Varying an antibody Fv against a bacterial DUF86 protein

The target is a bacterial DUF86 domain-containing protein: MSERKDSEFVEDVREAIRRISVYTERMNYDAFLADIKTQDAVTRNLEIIGEAVKNLSPELRQLHPDVPWRSMAGVRDRLIHDYFGVNLDIIWEIISNELPKLVEPLERILEEARAE

The starting binder is an antibody Fv: VH: EVQLLESGGGLVQPGGSLRLSCAASGFIVRDFAMSWVRQAPGKGLEWVSSIAGRRDNTYYADSVKGRFTISRDNSKNTLYLQMNSLRAEDTAVYYCARIGIGQPNPEERDDVWGQGTTVTVSS VL: QAVLTQPASLSASPGASASLTCTLRSGFDVDVYFLYWYQQKPGSPPQYLLRYFLFTGKQQGSGVPSRFSGSKDASANAGILLISGLQSEDEADYYCMILDNYDLVFGGGTKLTVL

The site is mostly helical. It combines acidic residues (D30, D89, E93 and E98), two arginines (R70 and R78) and a hydrophobic patch that includes M72, V75, I94, L99 and L102. Binder residues always carry a VH or VL label here, and unlabelled ones belong to the target. Numbering is sequential along each chain.

The structures and binding effects, however plausible, are computed predictions, not measurements. Each round is compared with the reference, the best design so far.

Round 1 makes VL T56H in CDR-L2, where the threonine hydrogen-bonds to E98 and rests against K101. The predicted consequence is preserved binding, and the reference stays. The histidine keeps no steady contact, while VL F34 gains one with I90 and VH I101 loses one with D89. The threonine's interactions appear to be dispensable.

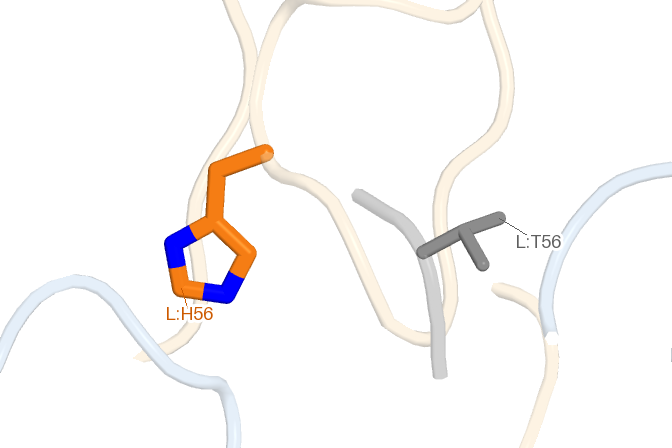
VL T56H, with the old side chain in gray overlaid on the new pose and the new one in orange; target residues, blue elsewhere, are too distant to be drawn. Dashes in these pictures mark polar contacts in a single prediction; the discussion ignores those that don't recur across predictions.

Round 2 makes VL F53D, replacing a CDR-L2 ring that lies against E93 and E98. Incorporating it is predicted to boost affinity, and this variant becomes the reference. The aspartate still touches E98 and puts a negative charge near both glutamates, which would normally be unfavorable. A salt bridge appears elsewhere, between VH R30 and D30, but the local contacts do not explain the gain.

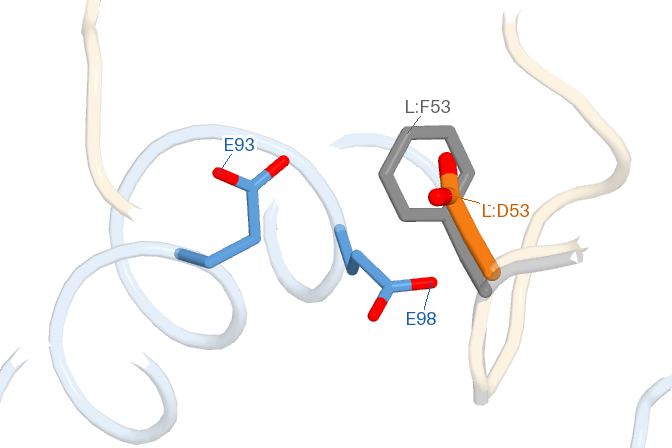
VL F53D with target residues E93 and E98.

Round 3 pairs VL V32M with VL F34S in CDR-L1. The valine sits against G74 and R78, the phenylalanine against I90 and E93. Applied to the reference, the pair strongly disfavors modelled binding and is dropped. The Fv adopts a different pose, with the methionine against K54, R61, W69 and R70 and the serine hydrogen-bonded to D77. A longer side chain, a missing ring or both may have undone the original fit.

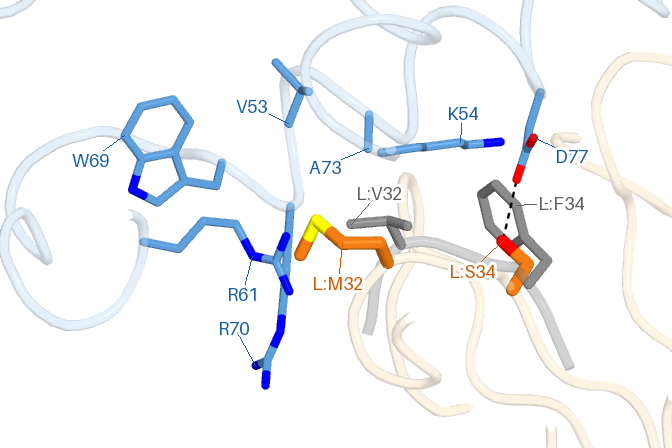
VL V32M and VL F34S, with the old binder overlaid on the new pose, near target residues including K54, R61, W69, R70 and D77.

For round 4, consider VL Y33W, at a CDR-L1 tyrosine that leans on R78. Predicted affinity is about level with the reference, which is kept. Tryptophan also leans on R78, suggesting that either ring suits the arginine. Two salt bridges disappear at little apparent cost, VH R30 with D30 and VL D100 with R78.

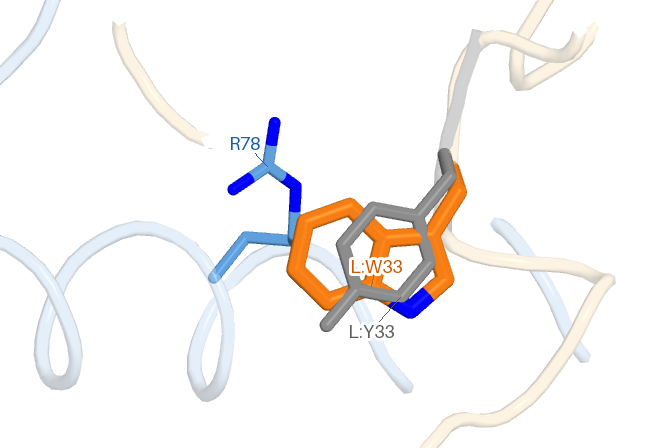
VL Y33W beside target residue R78.

Round 5 combines VH R109W and VL V32I. The CDR-H3 arginine hydrogen-bonds to N97, and the valine touches G74 and R78. The computed consequence is greatly weakened binding, so neither is retained. The variant has no reliable pose from which to read contacts. Both rounds that enlarge VL V32 fare badly, which could mean that space is tight, but each includes a second mutation.

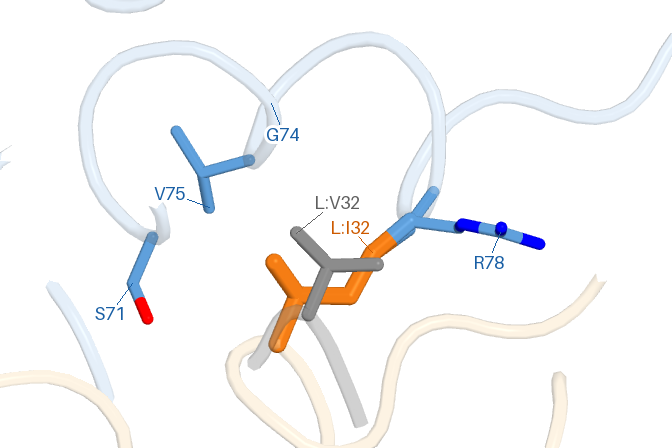
VL V32I with target residues S71, G74, V75 and R78.

Round 6 makes VL R51E and VL L54Q. The framework arginine forms a salt bridge with E93, while the CDR-L2 leucine touches I94 and has backbone hydrogen bonds to S71 and E98. Incorporating both is expected to reduce affinity sharply, and the reference stands. Again the pose is too uncertain to interpret. Reversing a charge beside E93 and placing a polar group against I94 are both plausible causes.

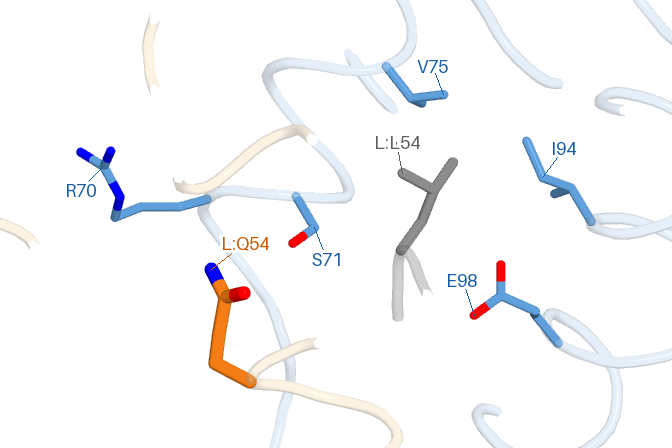
VL L54Q, overlaid on the earlier design's pose, with target residues R70, S71, V75, I94 and E98.

Round 7 brings together VH A33I and VL F34Y. The CDR-H1 alanine only grazes D89, and the phenylalanine lies against I90 and E93. Applied to the reference, the pair favors predicted binding, and both are carried forward. Isoleucine makes fuller contact with D89, tyrosine lies against E93 and hydrogen-bonds to E98, and VH R54 settles against D30. Better filling and the added hydroxyl could each help, though their effects cannot be separated.

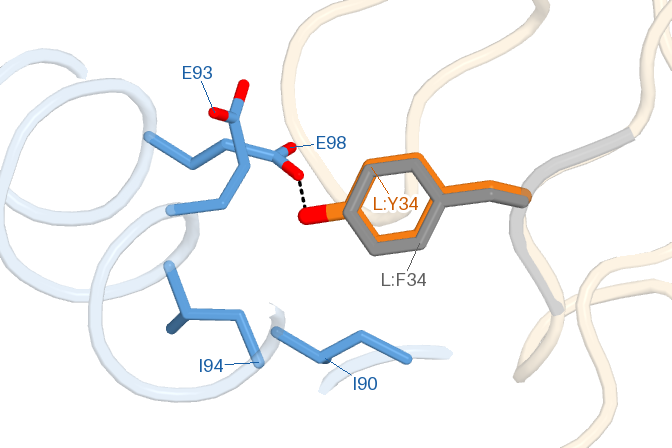
VL F34Y with target residues I90, E93, I94 and E98.

In round 8, consider VH D31N, at a CDR-H1 position with no lasting target contact. Modelled affinity is neither appreciably raised nor lowered, so the reference is unchanged. The asparagine finds no steady partner either, which probably explains why removing the charge matters so little.

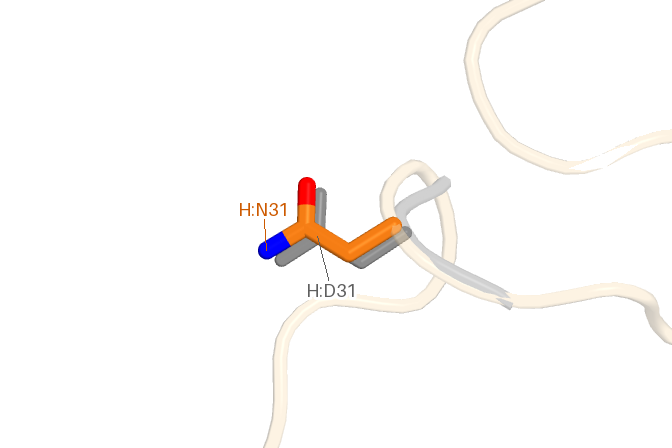
VH D31N, with no target residue near enough to be drawn.

Round 9 makes VH I101T in CDR-H3, where the isoleucine spans D89, I90 and E93. The predicted consequence is much weaker binding, and the isoleucine stays. Threonine reaches only E93. In addition, VH G53 loses its backbone hydrogen bond to D89 and VH R54 loses contact with Y29. A larger nonpolar side chain here seems both to cover the target's helix and to help seat CDR-H2.

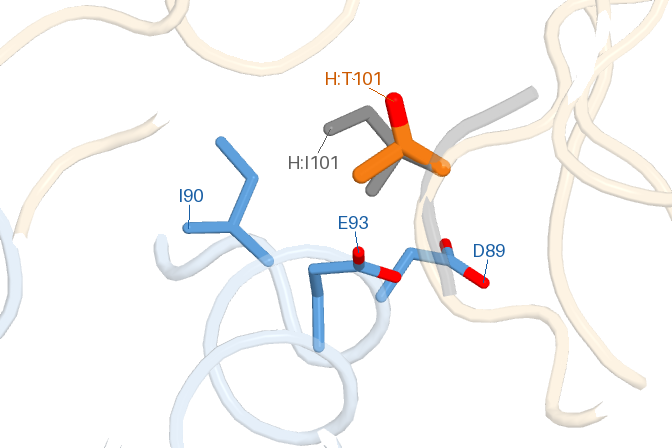
VH I101T with target residues D89, I90 and E93.

Round 10 pairs VH G53S with VH I99N. The CDR-H2 glycine has that backbone hydrogen bond to D89, while the CDR-H3 isoleucine has no stable target contact. Incorporating the pair boosts computed affinity, giving a new reference. Serine keeps the backbone bond and adds a hydrogen bond to D89, and the asparagine still has no regular partner on the target. A small hydroxyl suits a nearby carboxylate, but an indirect contribution from VH I99N is also possible.

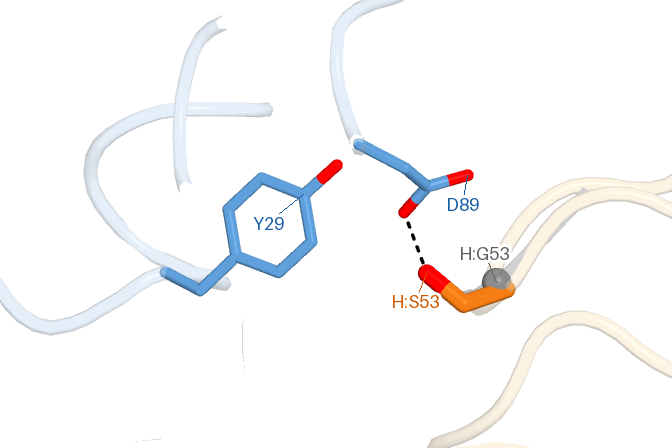
VH G53S with target residues Y29 and D89.

Round 11 makes VH G102A and VL F55I. The CDR-H3 glycine has a backbone hydrogen bond to E93. The CDR-L2 phenylalanine has one to E98 and nestles among P68, S71, M72, V75, I94, E98, L99 and L102. Applied to the reference, these mutations disfavor predicted binding and are set aside. Both backbone bonds survive, and alanine gains contacts with Y29, D89 and W92, but isoleucine reaches only P68, E98 and L102. Poorer filling of the hydrophobic patch is a likely cause, although the alanine may share the blame.

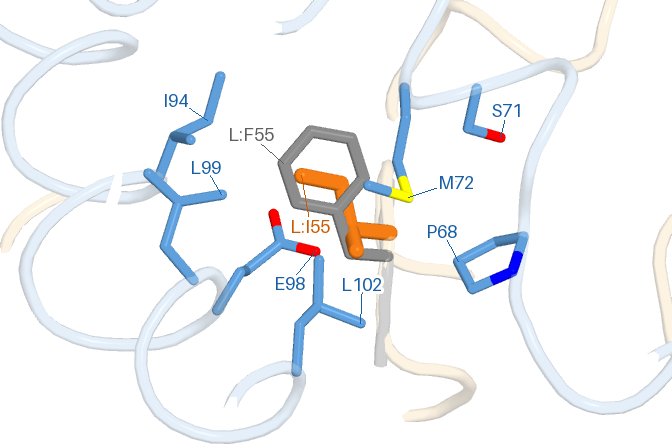
VL F55I with target residues P68, S71, M72, I94, E98, L99 and L102.

For round 12, consider VL T56S, returning to the threonine that bonds to E98 and touches K101. Expected affinity is essentially unchanged, and the reference keeps threonine. Serine reproduces the same contacts, so the methyl group appears unimportant. Together with the histidine result, this suggests a tolerant position.

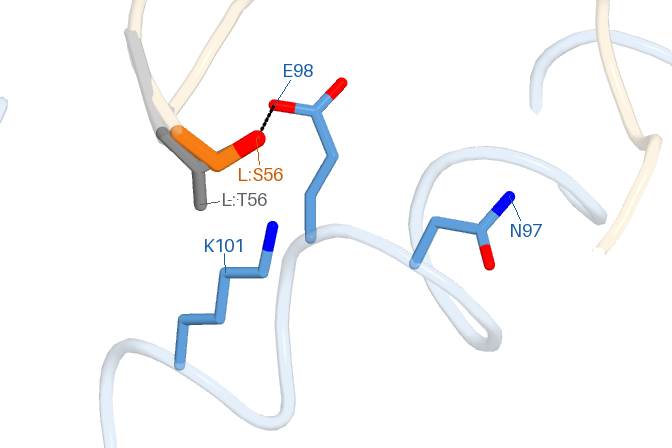
VL T56S with target residues N97, E98 and K101.

Round 13 combines VH R55D and VL L54A. The CDR-H2 arginine lies along L33 and L88 and forms a salt bridge with D89. The leucine touches I94 and has backbone bonds to S71 and E98. The modelled consequence is severely weakened binding, and both are discarded. Aspartate holds no steady contact, and alanine keeps only the bond to S71. VL F55 now touches R78 while VL Y33 no longer does, and E98 loses its contact with VL D53 and a hydrogen bond from VL T56. Repulsion from D89, lost nonpolar contact or both could be responsible.

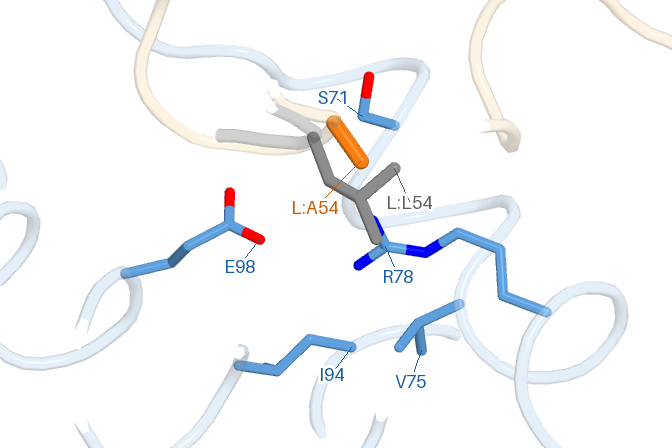
VL L54A with target residues S71, V75, R78, I94 and E98.

Round 14 makes VH A52S, at a CDR-H2 alanine that just brushes D89. Incorporating it is predicted to leave affinity about the same, and it is not adopted. Serine also only skims D89, so its hydroxyl presumably is not placed to bond as that of VH S53 does.

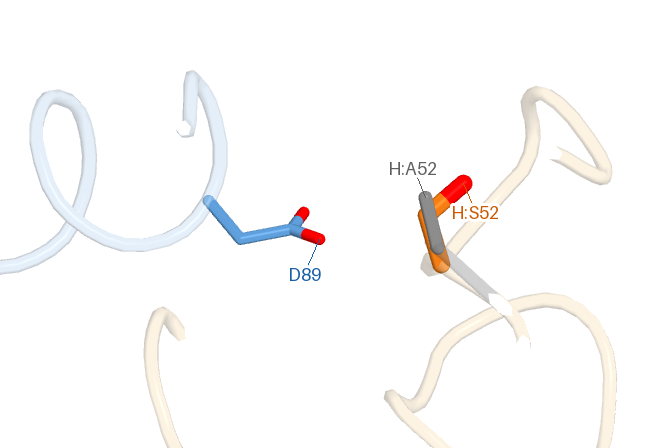
VH A52S beside target residue D89.

The best design overall is the reference from round 10, which is predicted to bind far better than the start. It carries VH A33I, VH G53S, VH I99N, VL F34Y and VL F53D: VH: EVQLLESGGGLVQPGGSLRLSCAASGFIVRDFIMSWVRQAPGKGLEWVSSIASRRDNTYYADSVKGRFTISRDNSKNTLYLQMNSLRAEDTAVYYCARNGIGQPNPEERDDVWGQGTTVTVSS VL: QAVLTQPASLSASPGASASLTCTLRSGFDVDVYYLYWYQQKPGSPPQYLLRYDLFTGKQQGSGVPSRFSGSKDASANAGILLISGLQSEDEADYYCMILDNYDLVFGGGTKLTVL

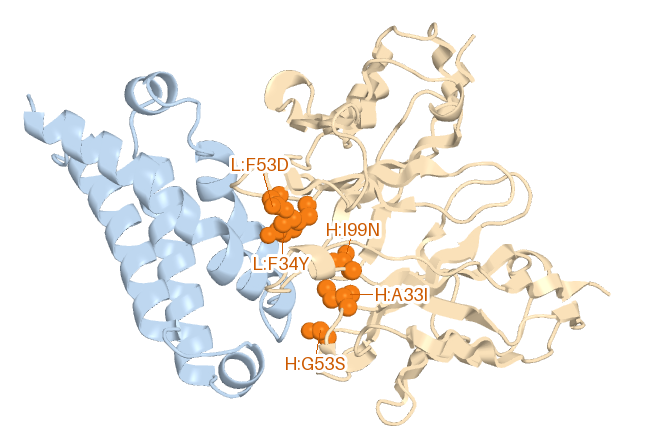
The final complex, with the target in pale blue, the binder in pale orange and side chains that differ from the start as orange spheres.

The predictions favor a binder that covers this target's helices with well-fitted nonpolar side chains. The clearest case is VH I101 across D89, I90 and E93. Paired mutations also point, less directly, to an aromatic VL F55 in the hydrophobic patch, VL L54 against I94 and a compact VL V32 beside G74 and R78.

Around these, the predictions favor hydrogen-bond donors and positive charges facing the target's acids. VH S53 and VH R55 engage D89, with VH I33 alongside, while VL R51 meets E93 and VL Y34 meets E98. Charge matching is an incomplete guide, since aspartate is preferred to phenylalanine at VL 53 despite the neighboring glutamates. VH D31, VH A52, VL Y33 and VL T56 tolerate the substitutions tried. The changes to avoid are a smaller, polar residue at VH I101 and, on the evidence of pairs, reversing the charge of VH R55 or VL R51, enlarging VL V32, replacing VL L54 with a small or polar residue, and removing the ring at VL 34 or VL 55.